# Minibinder variants against Corynebacterium ribonuclease P protein

The binder covers an arginine-rich surface of the ribonuclease P protein component from Corynebacterium, where a helix, several strands and nearby loops surround a small hydrophobic patch. It has 90 residues and meets this surface mainly through two helices.

Target sequence: MNHVLPASQRLRRRSEFRAAIRGATSGSKLVVVHVVIRSTDPATADLINGPCVGVVCSKSVGNSVVRHTVARHLRHVAKNLVDDLPRNVDLVIRARPAAANASHSALAEAVTYCTNKAYGKARRREAKKAKDKKSES

Starting binder sequence: MKNKPLTKAERQEIAEFLEEMMKQMLKGYGATVDAINSDKSLKITVIAKDSKGKERTFTSTYKYNDDKDTEEKLIKFGLDFLEYIEKKLN

Structure prediction before any mutation:
């Protein structure tokens, strides 16, 4: 089985990438994860393609070879993680400099921890929006 | 955490994140993106081709204001600039 995140689960549209980055955030020494929960209109919930993942690995992580290696590891970790997330969740994983020297298991632990924390924050934001909407109607 | 001012190292990490994110998002326009982070400002310059193939240059500057700068503000700056560029390149 291919352990690489398939193209259908990679963020491609600029608007989707921007929305995720503006979402809830959690970080560690290795990574920062941004999570957004897209609209949950019941009529379209089953049609939502996802969860989708974007990876950003900047110059501070290393040269192009190092960055490519880290990005590949992060996409591998993300593939296992997305099976446990709702389809309307998008995330962006930002590698920090320490990720260059991290083991696969350390990256997996950091991404999982940060994703769960950021997802919890994102759910609180969505619950607040639903509450505010009811109060105004 | 939200009230903590950004360190110089954190500013640099965010600047490099914005540079790489914008490179990825503007790849279809053949863009180059250069984020220059200094003690007083973050300046982002983008060179890209519009729909007619003409080269365009865009620059935007975020001026630091010490303990008022947050990661959210810097990210908003970059995302707003990206959105502006997208509208101009169409």
């Amino acid at each position: 089985m291919n352990h690489v995140l398939p193209a259908s689960q990679r963020l491609r549209r600029r608007s989707e990438f921007r929305a995720a980055i503006r979402g809830a955030t959690s970080g560690s020494k290795l990574v920062v994860v941004h999570v957004v929960i897209r609209s949950t209109d019941p009529a379209t919930a089953d049609l939502i393609n996802g969860p989708c993942v974007g990876v950003v690995c900047s110059k501070s992580v290393g040269n192009s070879v190092v960055r490519h290696t880290v990005a590949r590891h992060l996409r591998h970790v993300a593939k296992n993680l997305v099976d446990d997330l709702p389809r309307n969740v998008d995330l962006v994983i930002r590698a920090r400099p320490a990720a260059a020297n991290a083991s696969h298991s350390a990256l997996a632990e950091a991404v999982t921890y940060c994703t769960n924390k950021a997802y919890g924050k994102a759910r609180r934001r969505e619950a607040k929006k639903a509450k505010d909407k009811k109060s105004e109607s | 955490m939200k009230n903590k001012p950004l360190t110089k190292a954190e500013r640099q990490e965010i600047a490099e994140f914005l540079e790489e994110m914008m490179k990825q998002m503007l790849k279809g326009y053949g863009a180059t993106v250069d984020a220059i982070n200094s003690d007083k400002s973050l300046k982002i310059t983008v060179i890209a081709k519009d729909s007619k193939g003409k080269e365009r240059t865009f620059t935007s500057t975020y001026k630091y204001n010490d303990d008022k700068d947050t990661e959210e503000k810097l990210i908003k700056f970059g995302l707003d600039f990206l959105e502006y560029i997208e509208k101009k390149l169409n």

All structures and outcomes here are computed, not measured, with each effect drawn from a comparison of modelled interfaces. Each trial mutates the best design so far and is ranked against it, and mutations carry forward only where stated.

## Trial 1

The binder takes glutamine in place of Glu13, aspartate in place of Glu72 and serine in place of Asp80. Glu13, on the first helix, forms a salt bridge with target Arg96. On the second helix, Glu72 grazes target Arg125 and Asp80 pairs with target Arg22.

The variant is a poorer predicted binder. Gln13 hydrogen-bonds to Arg96, while Asp72 and Ser80 find no lasting partner. Losing two salt bridges to a positive surface is the likely cost.

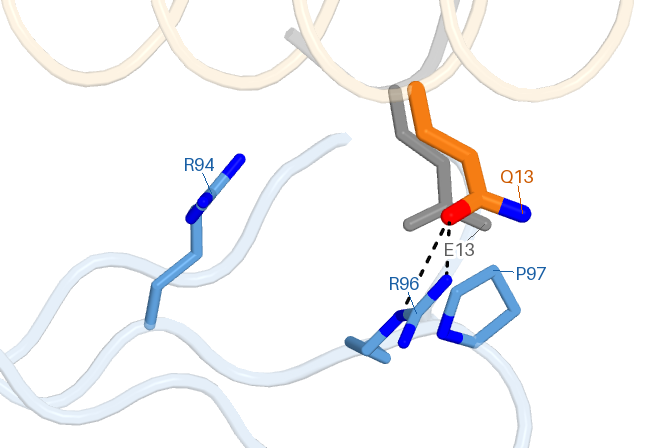
Glutamine (orange) in place of Glu13 (gray), with target Arg94, Arg96 and Pro97 in blue. Dashes in these pictures mark polar contacts in a single prediction; the text counts only contacts that most of the models share.

## Trial 2

This trial puts leucine in place of Glu16, tryptophan in place of Glu19 and tyrosine in place of Leu79. On the first helix, Glu16 hydrogen-bonds to target Ser60 and Glu19 pairs with target Lys59. On the second, Leu79 rests against target Arg18, Ile21 and Arg22.

Together they are predicted to diminish binding sharply. The model cannot place the binder reliably, so there are no contacts to explain the loss.

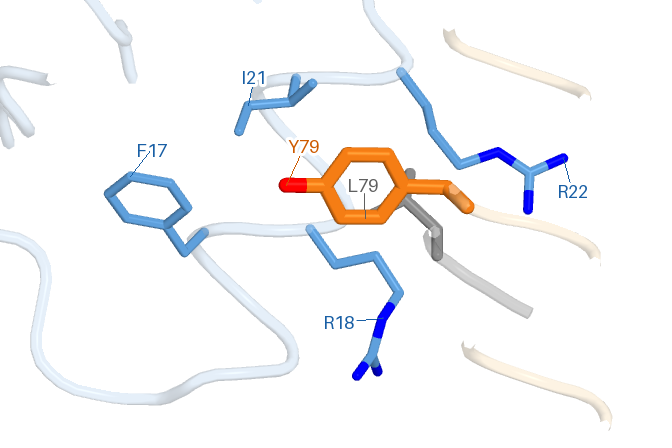
Tyrosine in place of Leu79, with target Phe17, Arg18, Ile21 and Arg22.

## Trial 3

The second helix receives asparagine in place of Lys76, which only brushes target Arg22.

The mutation is predicted to be helpful and is kept. Asn76 hydrogen-bonds to Arg22, and a neutral amide probably suits that arginine better than another positive charge does.

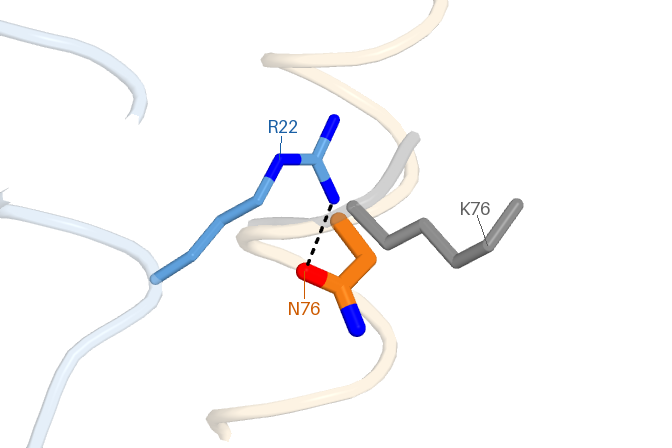
Asparagine in place of Lys76, with target Arg22.

## Trial 4

The first helix takes aspartate in place of Glu16 and leucine in place of Met25. Glu16 hydrogen-bonds to target Ser60. Met25 lies against target Arg14 and Phe17, with its backbone bonded to Arg14.

The pair is predicted to boost binding greatly, and both carry forward. Asp16 sits against target Lys59 and Ser60, while Leu25 retains the methionine's contacts. Binder Tyr29 gains a hydrogen bond to Arg14, and binder Lys23 is no longer close to the like-charged Lys59. The helix may be better seated, though neither mutation can be credited alone.

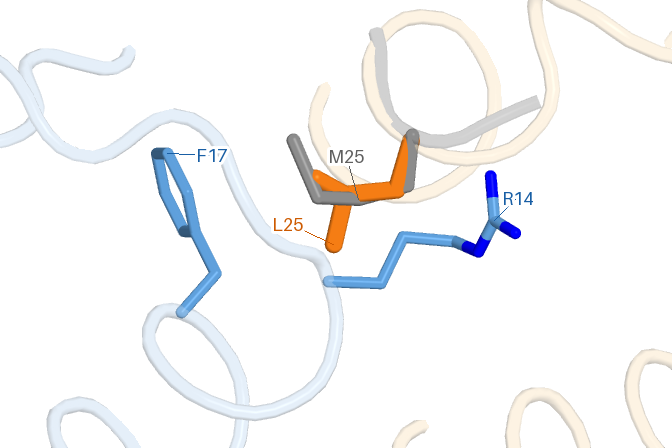
Leucine in place of Met25, with target Arg14 and Phe17.

## Trial 5

The binder has leucine in place of Phe17 and valine in place of Glu86. Its Phe17, on the first helix, covers target Ile21, Val56 and Arg94. Glu86, on the second, forms salt bridges with target Arg14 and Arg18.

By the model, this variant is much less likely to bind. Leu17 loses Ile21, Val86 touches Arg14 without either bridge, and the binder shifts, breaking the backbone bond from its Leu25 to Arg14. The lost charge, the lost ring or both could be responsible.

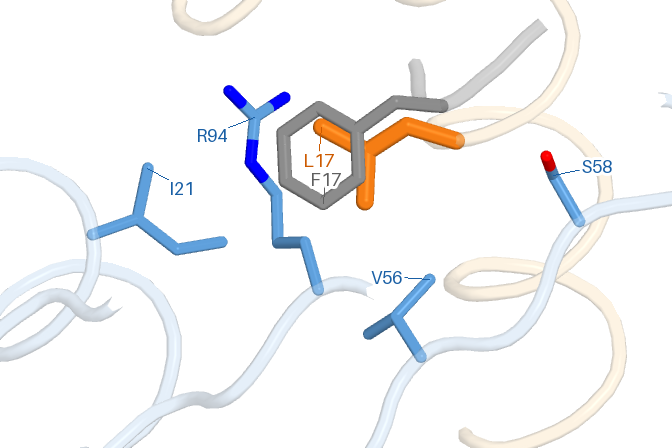
Leucine in place of binder Phe17, with target Ile21, Val56, Ser58 and Arg94.

## Trial 6

The sole mutation is aspartate in place of binder Phe17, whose ring contacts target Ile21, Val56 and Arg94.

It is predicted to be harmless, with no gain. Asp17 still touches Val56, hydrogen-bonds to target Ser58 and pairs with Arg94, while binder Met21 picks up target Phe17 and Val56. These contacts plausibly make up for the ring.

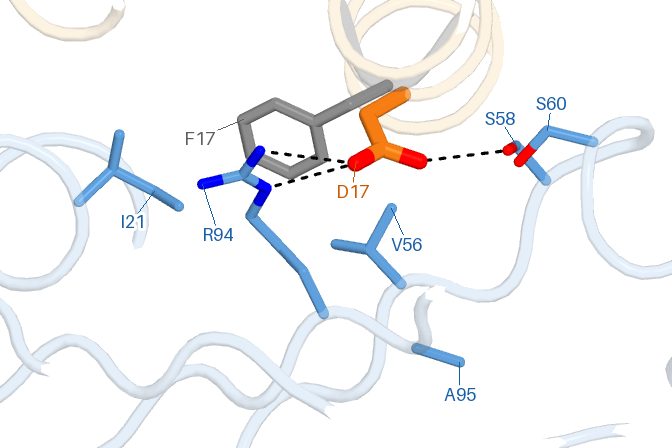
Aspartate in place of binder Phe17, with target Ile21, Val56, Ser58 and Arg94.

## Trial 7

Here the binder carries aspartate in place of Glu13, which pairs with target Arg96 and leans on target Pro97.

The change is expected to hurt badly. Asp13 keeps the salt bridge but loses Pro97, suggesting that side-chain length matters even when charge is preserved.

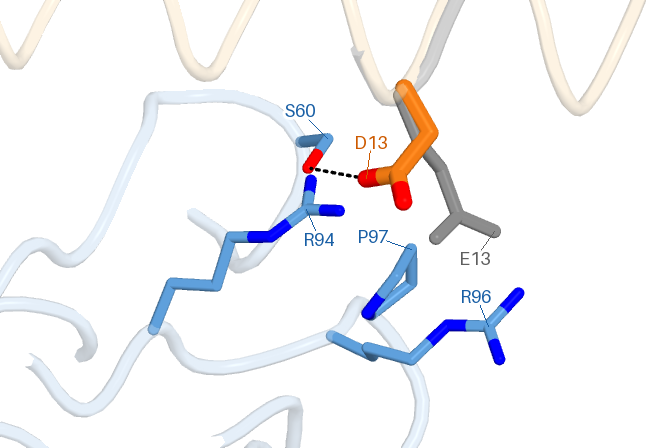
Aspartate in place of Glu13, with target Ser60, Arg94, Arg96 and Pro97.

## Trial 8

Alanine goes in place of Glu13, the binder's contact with target Arg96 and Pro97.

The result is a far poorer predicted binder. Ala13 loses both partners and merely skims target Ser60, consistent with a need for both reach and charge.

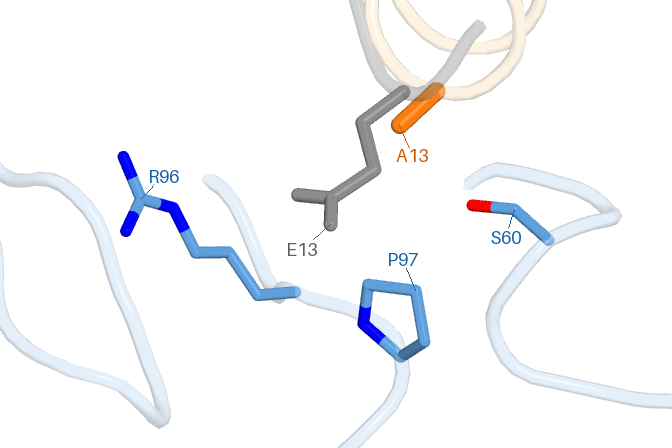
Alanine in place of Glu13, with target Ser60, Arg96 and Pro97.

## Trial 9

A binder loop takes tryptophan in place of Tyr29, which lies against target Arg14 and hydrogen-bonds to it.

Predicted binding is about unchanged. Trp29 keeps the packing without the hydrogen bond, so an aromatic face against the arginine may be enough.

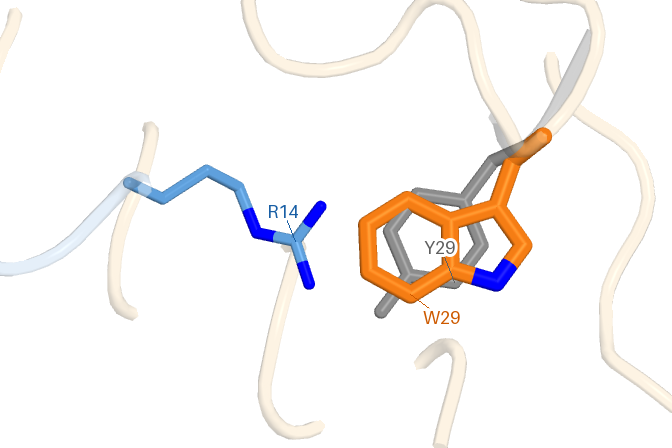
Tryptophan in place of Tyr29, with target Arg14.

## Trial 10

This variant has serine in place of Leu79, which rests on target Arg18, Ile21 and Arg22.

The mutation is expected neither to help nor to hurt. Ser79 touches Arg18 and hydrogen-bonds to Arg22. Target Ile21 loses contact with binder Phe17 but gains binder Ile75, so local repacking may offset the smaller side chain.

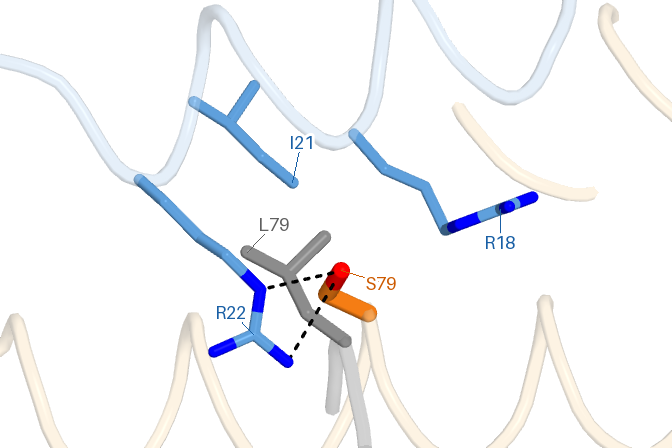
Serine in place of Leu79, with target Arg18, Ile21 and Arg22.

## Trial 11

The binder receives glutamate in place of Lys68, a loop residue with no persistent target contact.

By the model, it is about as likely to bind as before. Glu68 also has no partner, and is probably too distant for the charge reversal to matter.

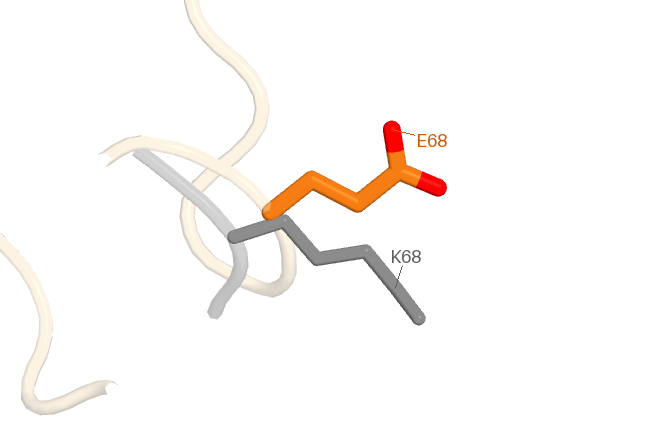
Glutamate in place of Lys68, with no target residue near enough to draw.

## Trial 12

Aspartate in place of binder Phe17 is combined with valine in place of Ile75. The ring covers target Ile21, Val56 and Arg94, while Ile75, on the second helix, lightly contacts target Ile21, His34 and Arg94.

The combination is predicted to be neutral. Asp17 again engages target Val56, Ser58 and Arg94, and Val75 just reaches Ile21. Trimming such a marginal contact seems to cost little.

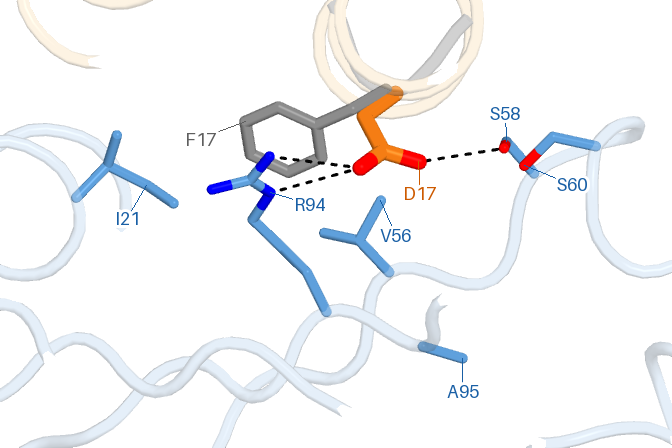
Aspartate in place of binder Phe17, with target Ile21, Val56, Ser58 and Arg94.

## Trial 13

The binder's first helix takes aspartate in place of Glu10, tryptophan in place of Phe17 and leucine in place of Met21. Glu10 has no stable partner, Phe17 covers target Ile21, Val56 and Arg94, and Met21 touches target Ile21.

This is a better predicted binder, and all three mutations are kept. Asp10 pairs with target Arg96, Trp17 adds a hydrogen bond to the Val56 backbone, and Leu21 spans target Phe17, Ile21 and Val56. Binder Glu13 also gains a bridge to Arg94. Fuller hydrophobic coverage and extra charge pairing may both contribute.

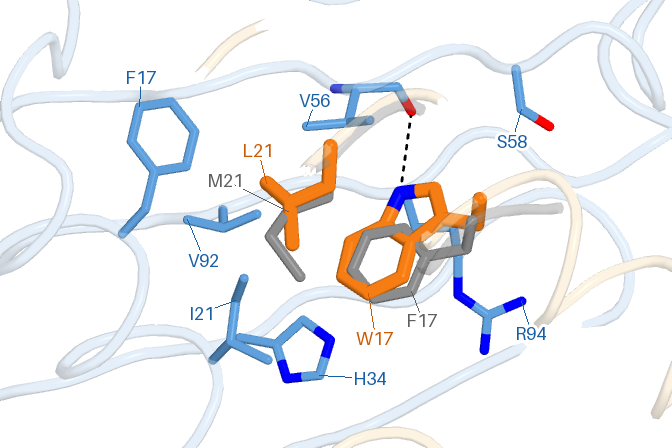
Tryptophan in place of binder Phe17 and leucine in place of Met21, with target Phe17, Ile21, Val56 and Arg94.

## Trial 14

Lysine goes in place of binder Leu79, which now contacts target Ile21 and Arg22.

The mutation is predicted to be very harmful. Lys79 keeps both contacts and bonds to the Ile21 backbone, but binder Trp17 loses its hydrogen bond to target Val56. Since serine is tolerated here in trial 10, positive charge among the target's arginines is the likelier problem than the absence of leucine.

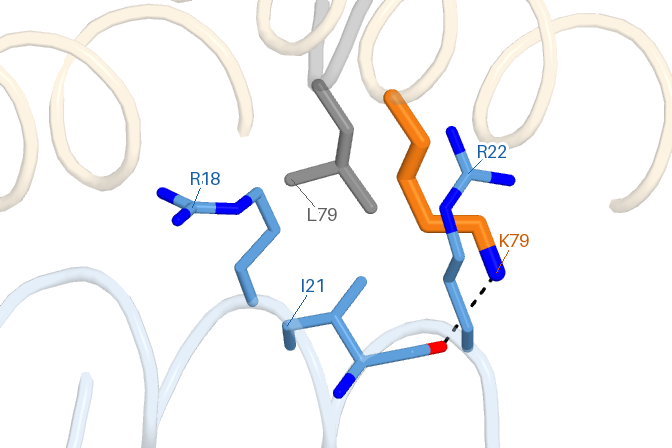
Lysine in place of Leu79, with target Arg18, Ile21 and Arg22.

## Trial 15

This trial puts serine in place of Asp10, threonine in place of Asn76 and methionine in place of Glu86. Asp10 pairs with target Arg96, Asn76 hydrogen-bonds to target Arg22, and Glu86 bridges target Arg14 and Arg18.

The set is predicted to diminish binding greatly. All those polar links disappear, although Met86 still touches Arg14. Binder Trp17, Leu25 and Glu71 each lose a polar link too. The damage may be cumulative, though Glu86 is also replaced in the large loss of trial 5.

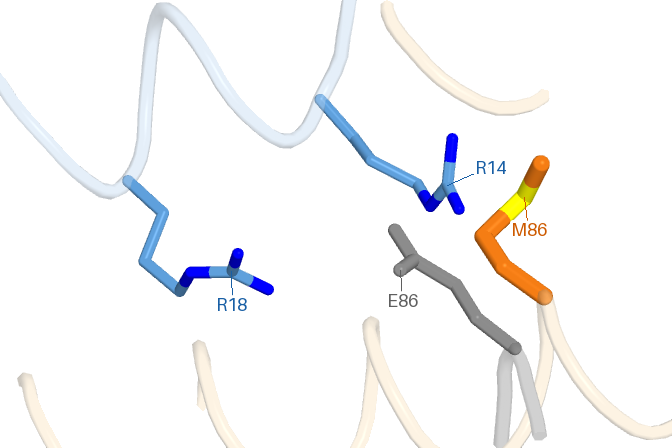
Methionine in place of Glu86, with target Arg14 and Arg18.

## Trial 16

The binder has phenylalanine in place of Trp17 and asparagine in place of Tyr29. Trp17 covers target Ile21, Val56 and Arg94 and bonds to the Val56 backbone. Tyr29 both rests on and hydrogen-bonds to target Arg14.

The pair is predicted to be harmless. Binder Phe17 keeps the packing without the backbone bond, and Asn29 keeps the bond to Arg14. This suggests that the gain in trial 13 does not rest on tryptophan alone.

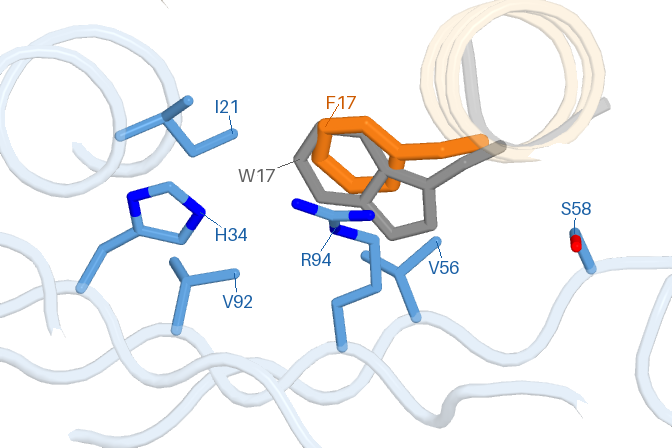
Phenylalanine in place of Trp17, with target Ile21, Val56 and Arg94.

## Trial 17

The first helix receives alanine in place of Glu19, which forms a salt bridge with target Lys59.

Expected binding stays about level. Ala19 makes no lasting contact, so this bridge appears to contribute little.

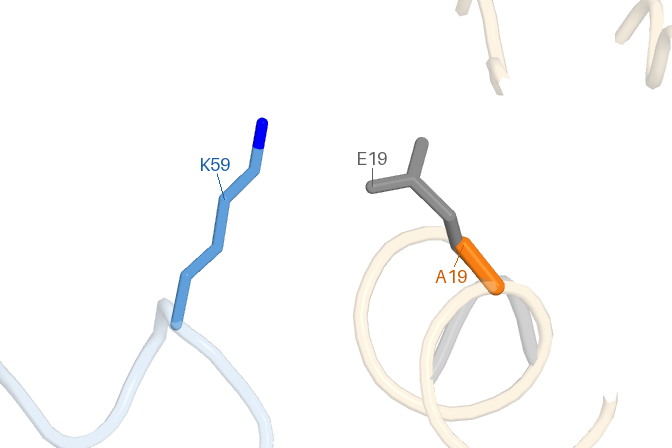
Alanine in place of Glu19, with target Lys59.

## Trial 18

The mutations are asparagine in place of Tyr29, lysine in place of Thr32 and aspartate in place of Glu71. Tyr29 lies against and bonds to target Arg14, Thr32 sits on a strand without a target partner, and Glu71, on the second helix, pairs with target Arg94.

The variant is an equally good predicted binder, or nearly so. Asn29 holds the hydrogen bond, Lys32 and Asp71 make no regular contact, and binder Glu86 loses its bridge to Arg14. Glu71 may be dispensable because binder Glu13 also pairs with Arg94.

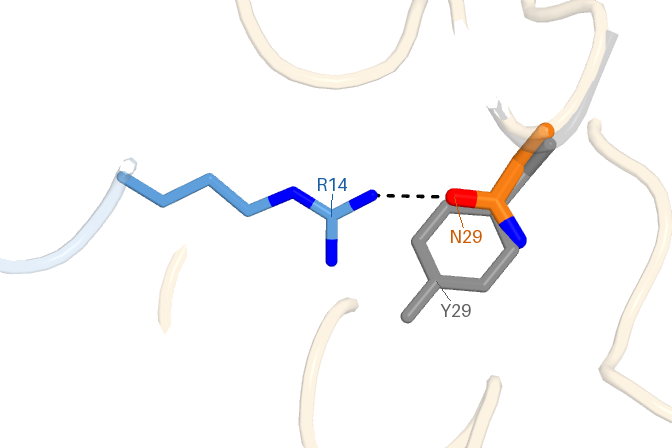
Asparagine in place of Tyr29, with target Arg14.

## The best design and what the target favors

The top-ranked variant comes from trial 13 and is a far better predicted binder than the start. It carries Asp10, Asp16, Trp17, Leu21, Leu25 and Asn76.

Final binder sequence: MKNKPLTKADRQEIADWLEELMKQLLKGYGATVDAINSDKSLKITVIAKDSKGKERTFTSTYKYNDDKDTEEKLINFGLDFLEYIEKKLN

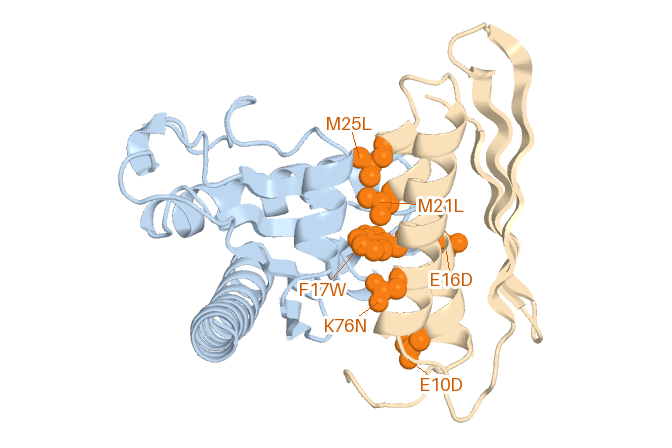
The final complex, with the target pale blue, the binder pale orange and side chains that differ from the start as orange spheres.

The predictions favor a hydrophobic center bordered by acidic and neutral polar groups. In the center, binder Leu21 and Leu25 cover target Phe17, Ile21 and Val56, although neither leucine is tested alone. Binder position 17 accepts an aromatic ring, or an aspartate that engages target Ser58 and Arg94. Leucine there remains suspect.

At the border, the clearest preference is glutamate at binder position 13, long enough to reach both target Arg96 and Pro97. Combined mutations also point to keeping Glu86 beside target Arg14 and Arg18, and less firmly to aspartates at binder positions 10, 16 and 80. Near target Arg22, the model favors asparagine at position 76 and accepts leucine or serine at 79. Binder positions 19, 29, 32, 68, 71 and 75 tolerate the replacements tried.

For predicted binding, the things to avoid are shortening or neutralizing Glu13, stripping several arginine partners at once, and placing lysine beside target Arg22.